A tryptophan near the C-terminus is the landmark of this site on a DUF1018 domain-containing protein from unclassified Porphyromonadaceae. The binder is a 73-residue miniprotein with two helices.

Target sequence: MTMQTITDRYQKMLLKKFHTLLGKAGIGEDGKRAMLASYGVTSSRDLTAHDLLELCDQIDRMMNKEAAEADKWRKRVIASIFGWRKAMGNTATMEEVKAIACRAADAEYFNAIPLERLRSLYYAFSKKTKDLQFVEQLTADELDTTAWVN

Starting binder: DEEEEDSEEKKKIIRAIRKLIRKLRRQIRAAKRSSGGGSSKKKKKLLKFLRRVLKRLEAILQDLIDFFAFEEQ

Structure prediction before any mutation:
């Protein structure tokens, strides 16, 4: 077995990994071509094993970063809906909170909610909570405007 | 029982907001009729502020009504 044969087998292995990772990451043909263009090629078969290793590592880092970001926002959304339920004077279970999020996002299950929808949900429920706090403060003050009229 | 309790809390909040809106509309009418309340600038600032609060309460009420109706689908 020659050094060239070992290198060719390694390159083929990385090529399979690259296409698997593209599918896993949801990177379509436009994204793939942009990656290839950054390496000065039009076909993934023209990438060296070193280039393929770099691209695979880049896709792995992107997916890990996206997963961590989504987990961060999932925690924020959960907290914001619990906070809103508390502001309503209600208790809530985790199951109820996730059901509310799914209905609001039109999603089948909580972990399927896209990152941009998670952000929108967080701000929406945070605003609902702030609005209820505003109402509560006005109610407690009895709308006393005597301090405002001079 | 939890469903009835939840519905009652929603009704309480809606009633509280409607009560605030009625009170605020009365205060705006009273401020318009006041002839002895300081300078015209102070009266205009007060009315502008009260009308802004009224608009916000009306928006909050509508958002809650829409959201509660959506939840019950």

All structures and effects here are computed by a predictive model, not measured. Each variant is built on and compared with the reference, the best design so far. Residues numbered up to 73 are the binder's, and higher numbers are the target's.

## Variant 1: A16F

Ala16, in the binder's first helix, makes no steady target contact. Is the A16F variant a stronger binder?

Prediction: No, it is a much weaker binder. Phe16 packs against the target's Val135 and Thr139, but Leu20 loses Leu138. The rigid ring probably crowds an already fitted surface.

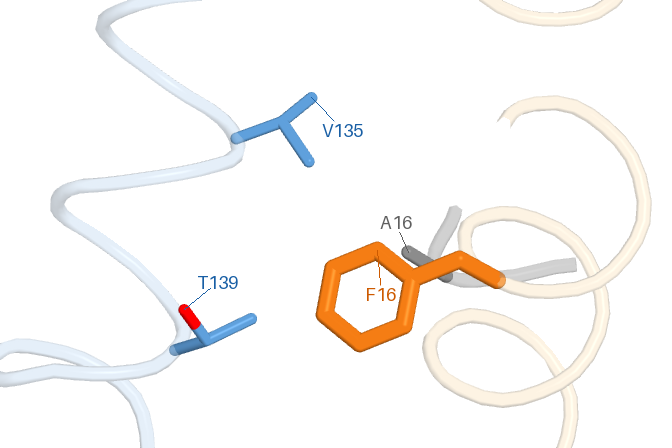
A16F beside Val135 and Thr139, with the old side chain gray, the new one orange and target residues blue. Each close-up shows one of several predicted models, with close polar atoms joined by dashes; a bond that most other predictions lack is treated as absent in the text.

## Variant 2: E2Y

Glu2, at the start of the first helix, lies near the target's like-charged Glu96. Where does E2Y stand relative to the reference?

Prediction: Level with it. Tyr2 removes the charge pairing and finds no steady partner. Any repulsion at this edge seems to cost little, and Glu2 stays.

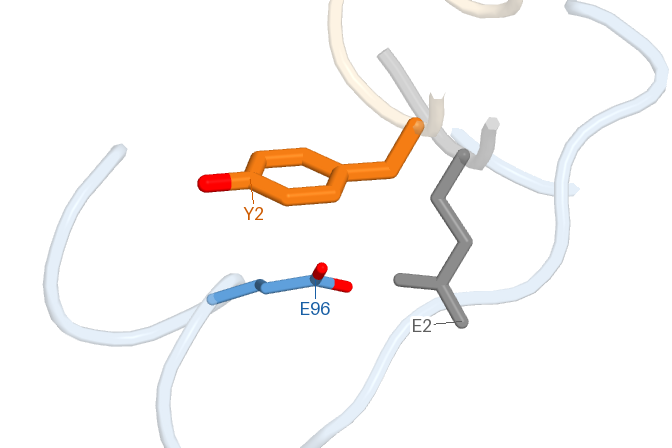
E2Y with the target's Glu96.

## Variant 3: L57M+F70A

In the second helix, Leu57 packs against Phe134 and Leu138, and Phe70 against Arg103. Is L57M+F70A predicted to bind more strongly?

Prediction: No, it appears to bind far more weakly. Met57 keeps both partners and adds Val135, but Ala70 only grazes Arg103, and Ile60 loses Phe134. Disturbed central packing, the missing ring or both could be responsible.

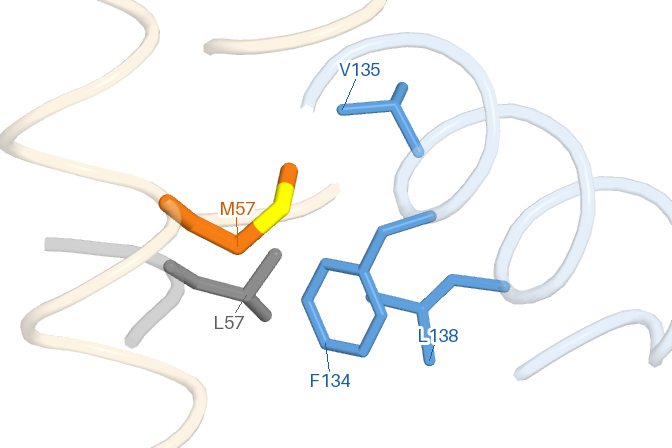
L57M with the target's Phe134, Val135 and Leu138.

## Variant 4: I60F

Ile60, in the second helix, rests against Asp131, Phe134 and Val135. Does I60F make a stronger binder?

Prediction: No, a much weaker one. The model cannot place this variant reliably, so its contacts are unknown. A space that suits isoleucine may be too tight for an aromatic ring.

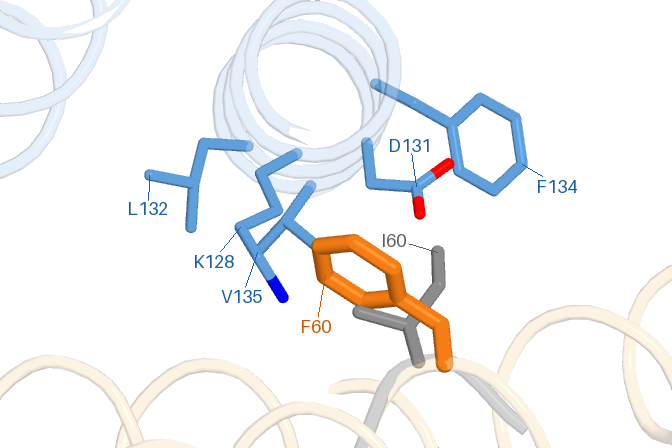
I60F laid onto the earlier design's pose, near the target's Asp131, Phe134 and Val135.

## Variant 5: I13R+F70L

Ile13, in the first helix, packs against Met88 and Leu132, while Phe70 lies on Arg103. Where does I13R+F70L fall relative to the reference?

Prediction: Behind it. Arg13 keeps Met88, hydrogen-bonds to the backbone of Ala87 and Met88, and forms a salt bridge with Glu136, but gives up Leu132. Leu70 has no steady contact. The polar gains apparently fail to repay the packing lost at one or both positions.

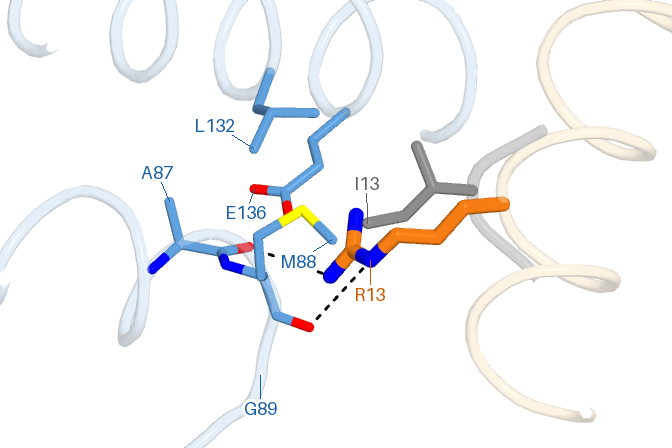
I13R with the target's Ala87, Met88, Leu132 and Glu136.

## Variant 6: E9N

Glu9, in the first helix, leans against Asn90 in a target loop. Is E9N expected to bind more strongly?

Prediction: Yes, it appears to. Asn9 hydrogen-bonds to Asn90 and to the backbone of Met88 and Gly89. Its short amide can donate hydrogen bonds to backbone carbonyls, as glutamate cannot, which likely explains the gain. This variant becomes the reference.

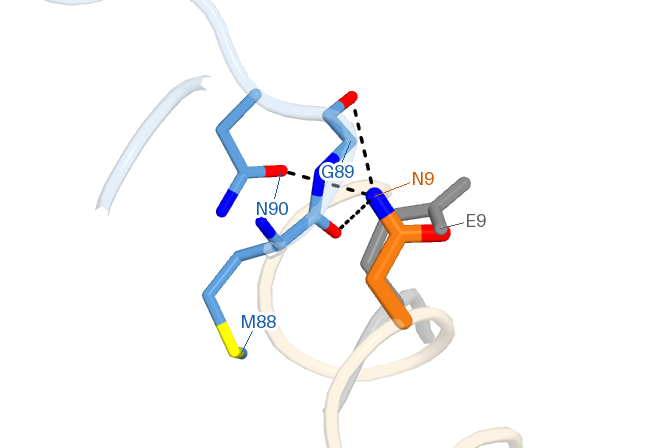
E9N with the target's Met88, Gly89 and Asn90.

## Variant 7: K19W

Lys19, in the first helix, has no steady partner on the target. Is the K19W variant a stronger binder?

Prediction: No, it binds about as well. Trp19 also makes no lasting contact, so its large surface presumably goes unused. Lys19 stays.

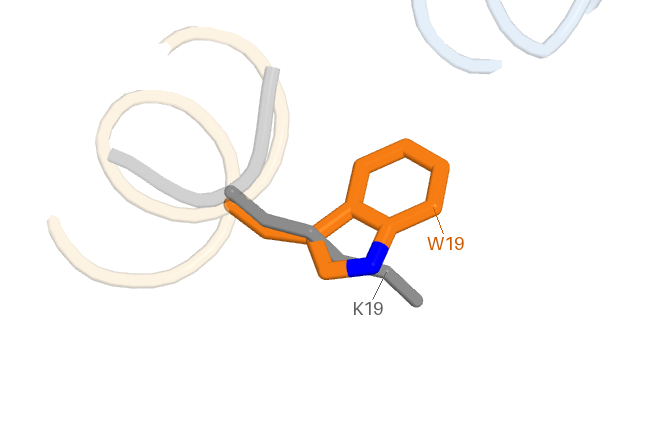
K19W, with no target residue close enough to be drawn.

## Variant 8: A30V+F68L

Ala30, in the first helix, makes no steady contact, while Phe68, in the second, packs against Met88. How does A30V+F68L compare with the reference?

Prediction: It falls behind. Neither new side chain holds a target contact. Asn9 also loses its bond to the Met88 backbone, Asp6 its bond to Asn90, and Ile13 its packing on Leu132. Removing the ring may loosen this whole region, though Val30 could contribute.

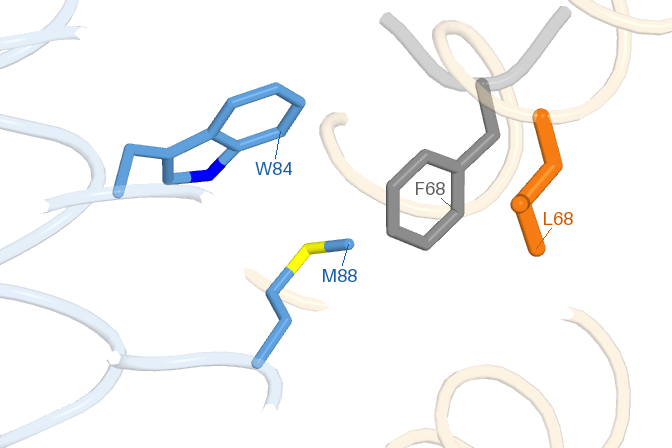
F68L with the target's Trp84 and Met88.

## Variant 9: N9Q+F67H

Asn9 hydrogen-bonds to the target's loop, and Phe67, in the second helix, packs against Trp84, Phe125 and Lys128. Is N9Q+F67H predicted to bind more strongly?

Prediction: No, it appears to bind far more weakly. Gln9 only brushes the loop. His67 keeps Trp84, reaches Ile100 and hydrogen-bonds to Arg85, but leaves Phe125 and Lys128. The longer amide may be out of register, and the polar ring may suit an aromatic pocket poorly. Their shares cannot be separated.

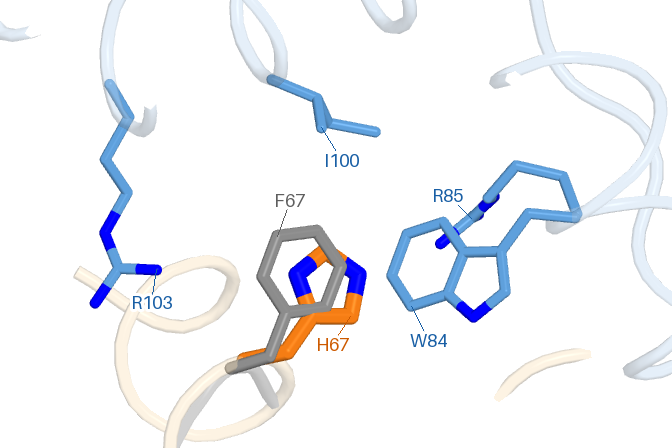
F67H, with the old binder laid onto the new pose, near the target's Trp84, Arg85 and Ile100.

## Variant 10: D6E+F49R

Asp6, in the first helix, forms a salt bridge with Arg85 and a hydrogen bond with Asn90. Phe49, in the second, has no steady contact in the current reference. Is D6E+F49R a stronger binder?

Prediction: Yes, stronger. Glu6 keeps the salt bridge and packs against Asn90, while Arg49 lies against Trp148, the landmark tryptophan. Leu24 gains Leu143 and Trp148, and Gln27 hydrogen-bonds to Thr145, although Asn9 loses its bond to Met88.

Arginine pairs well with aromatic rings and may help seat the target's tail, but neither mutation is tested alone. Both pass into the new reference.

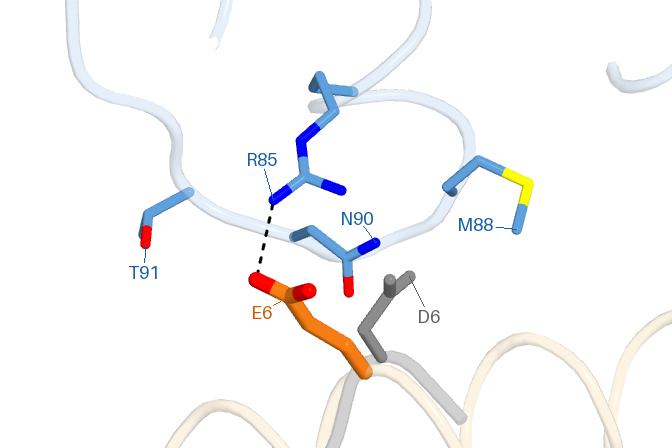
D6E with the target's Arg85 and Asn90.

## Variant 11: A16F+L64V

Ala16 has no steady contact, and Leu64, in the second helix, just grazes Leu132. Where does A16F+L64V stand against the reference?

Prediction: Far behind. Phe16 meets Thr139, and Val64 has no steady partner. Leu20 again loses Leu138, and Ile13 loses Leu132. Since A16F alone was costly on the starting design, crowding by the ring is the likelier cause.

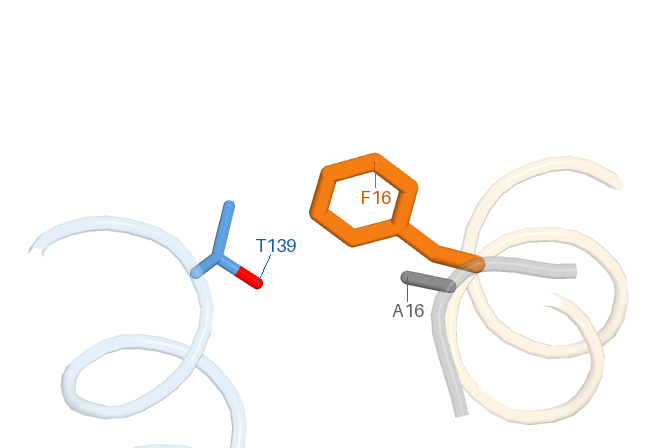
A16F with the target's Thr139.

## Variant 12: A16K+K45R

Ala16 remains without a partner, while Lys45, in the second helix, brushes Val149 and Asn150. Is A16K+K45R expected to bind more strongly?

Prediction: No, it appears comparable. Lys16 forms a salt bridge with Glu136, and Arg45 hydrogen-bonds to the Val149 backbone. Flexible lysine can probably bend away where phenylalanine cannot, while exposed polar contacts may gain little over contacts with water. Neither mutation is kept.

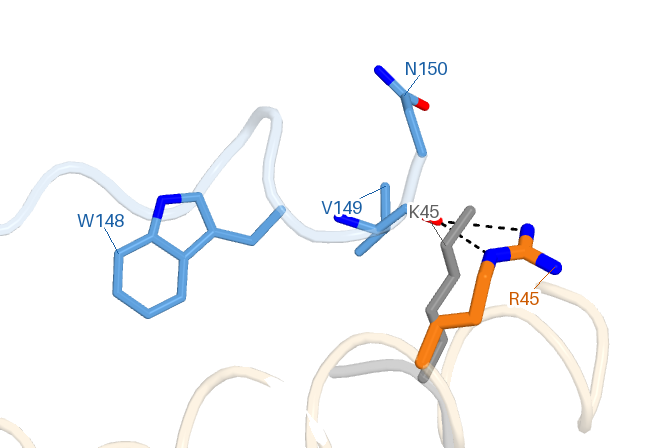
K45R with the target's Trp148, Val149 and Asn150.

## Variant 13: K19W

Lys19 still has no steady contact in the updated reference. Does K19W make a stronger binder in this setting?

Prediction: No, it binds about as well. Trp19 now rests against Glu142, but a charged residue at the rim presumably offers the ring little hydrophobic burial. The reference is unchanged.

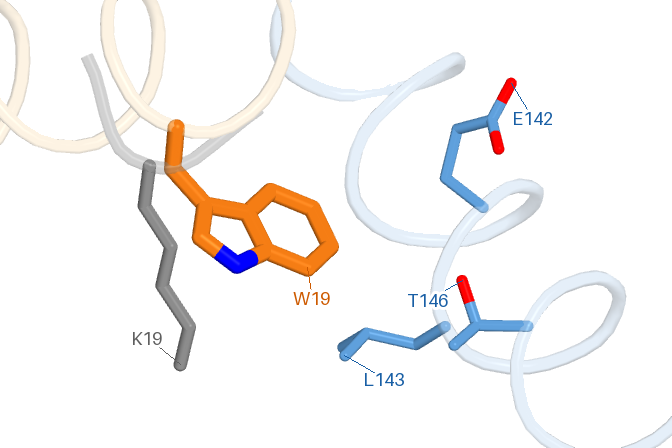
K19W with the target's Glu142, Leu143 and Thr146.

## Variant 14: L20K+F67S

Leu20, in the first helix, packs against Leu138 and Leu143, and Phe67 against Trp84, Phe125 and Lys128. Where does L20K+F67S stand relative to the reference?

Prediction: Far behind it. Lys20 trades both leucines for Val135, and Ser67 makes only a hydrogen bond to Lys128. Leu24 also loses Trp148. Polar residues probably leave two hydrophobic patches poorly covered, though the cost of each is unknown.

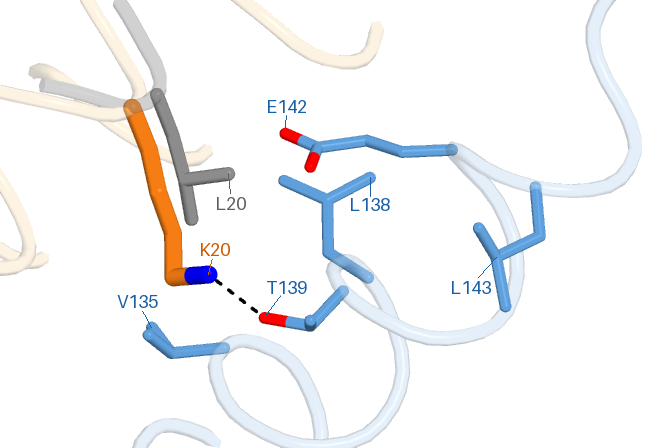
L20K with the target's Val135, Leu138 and Leu143.

## Variant 15: K10Y+R56F

Lys10, in the first helix, grazes Met88, and Arg56, in the second, packs against Phe134. Is K10Y+R56F predicted to bind more strongly?

Prediction: No, it appears to bind more weakly. Tyr10 has no steady contact, while Phe56 packs against Asp131 and Phe134. Leu57 loses Phe134, Ile13 loses Leu132, and Asp63 switches its salt bridge from Lys127 to Lys128. The helices seem to shift, and either mutation could be the cause.

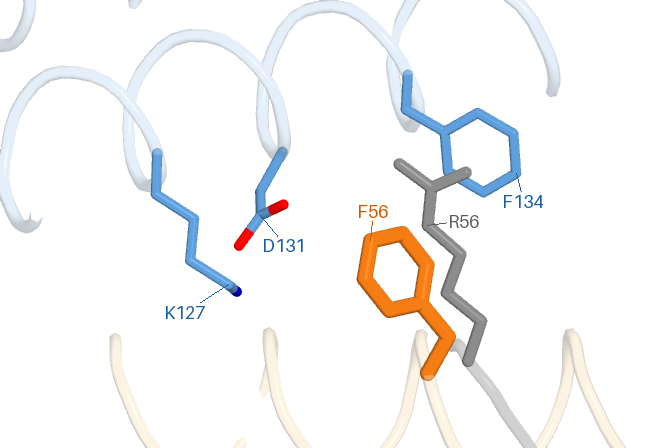
R56F with the target's Lys127, Asp131 and Phe134.

## Variant 16: R56F

Here only Arg56, the partner of the target's Phe134, is replaced. Is the R56F variant a stronger binder?

Prediction: No, it is weaker. Phe56 still packs against Phe134, but the Ile13 contact with Leu132 and the Asp63 bridge to Lys127 disappear again. This mutation could thus account for the previous result. Arginine may fit better because it covers the ring while offering positive charge near Asp131, its salt-bridge partner in the starting design.

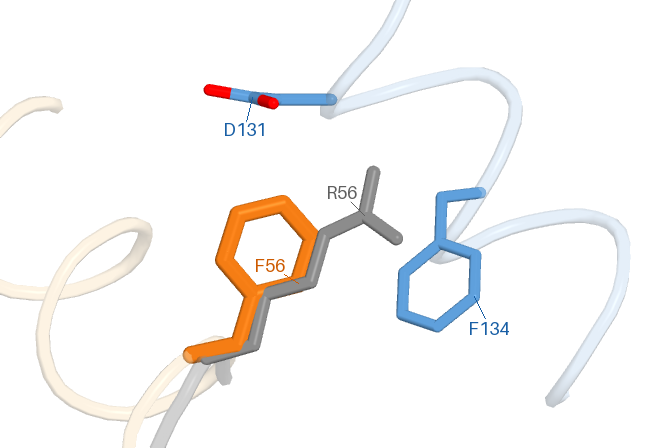
R56F with the target's Asp131 and Phe134.

## Variant 17: I13L+I60K

Ile13 packs against Met88 and Leu132, and Ile60 against Asp131, Phe134 and Val135. How does I13L+I60K compare with the reference?

Prediction: It falls far behind. No dependable binding arrangement emerges, so there are no contacts to interpret. Burying a charge at position 60 is the more drastic change and a plausible cause, but Leu13 cannot be excluded.

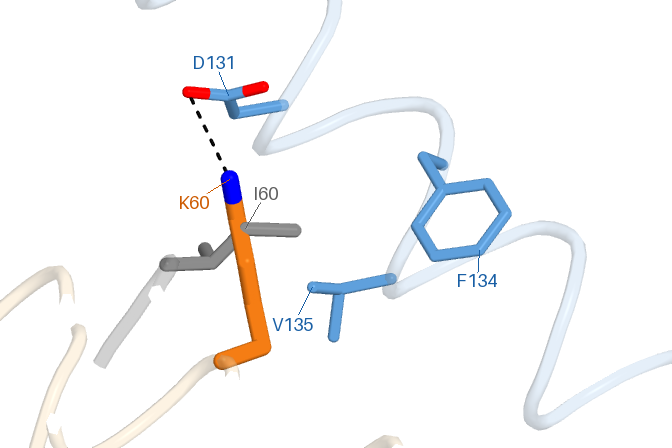
I60K with the target's Asp131, Phe134 and Val135.

## Variant 18: L20S+R49V

Leu20 packs against Leu138 and Leu143, and Arg49 against Trp148. Is L20S+R49V expected to bind more strongly?

Prediction: No, it appears to bind more weakly. Ser20 only skims Thr139 and Leu143, while Val49 keeps contact with Trp148. Leu24 loses Leu143, and Gln27 its bond to Thr145. Serine is probably too small and polar for the leucine patch, though losing arginine may also matter.

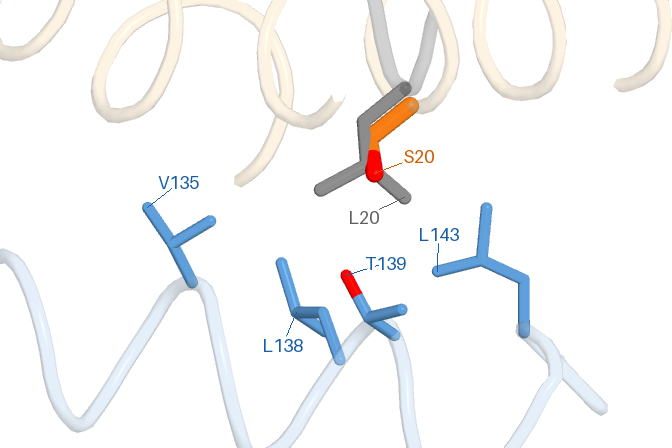
L20S with the target's Leu138, Thr139 and Leu143.

## The resulting design

The best design overall is variant 10, carrying D6E+E9N+F49R. It is predicted to bind more strongly than the starting design, and its interface is modelled with confidence.

Final binder: DEEEEESENKKKIIRAIRKLIRKLRRQIRAAKRSSGGGSSKKKKKLLKRLRRVLKRLEAILQDLIDFFAFEEQ

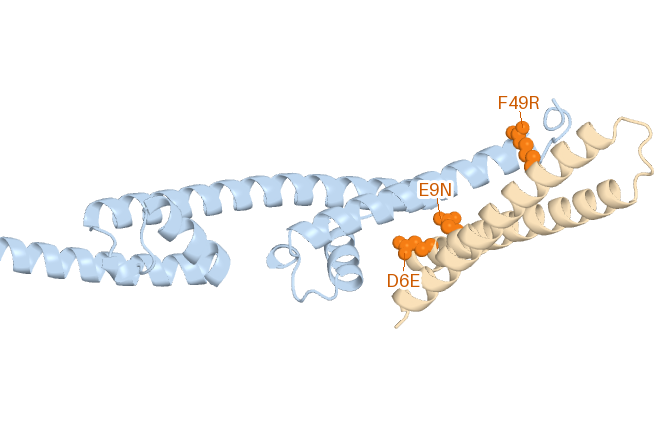
The final complex, with the target pale blue, the binder pale orange and side chains that differ from the start as orange spheres.

## What this target wants

The predictions favor a closely fitted hydrophobic center, with the binder's Ile13, Ile17, Leu20, Leu57 and Ile60 covering the target's Met88, Leu132, Phe134, Val135, Leu138 and Leu143. Arginine is preferred to phenylalanine at position 56, beside Phe134.

At one end, they favor phenylalanines at 67, 68 and 70, against Trp84 and Phe125, Met88, and Arg103 respectively, although these are changed only in paired mutations. Nearby, the short amide of Asn9 suits the loop at Gly89 and Asn90, and an acidic residue at 6 pairs with Arg85. At the other end, Leu24, Arg49, Leu50 and Val53 gather around Trp148.

The predictions argue against phenylalanine at 16 or 60 and, less directly, against small or polar replacements for the hydrophobic contact residues. Peripheral changes at 2, 19 and 45 bring no evident gain, and new contacts seem worth little when they disturb the existing fit.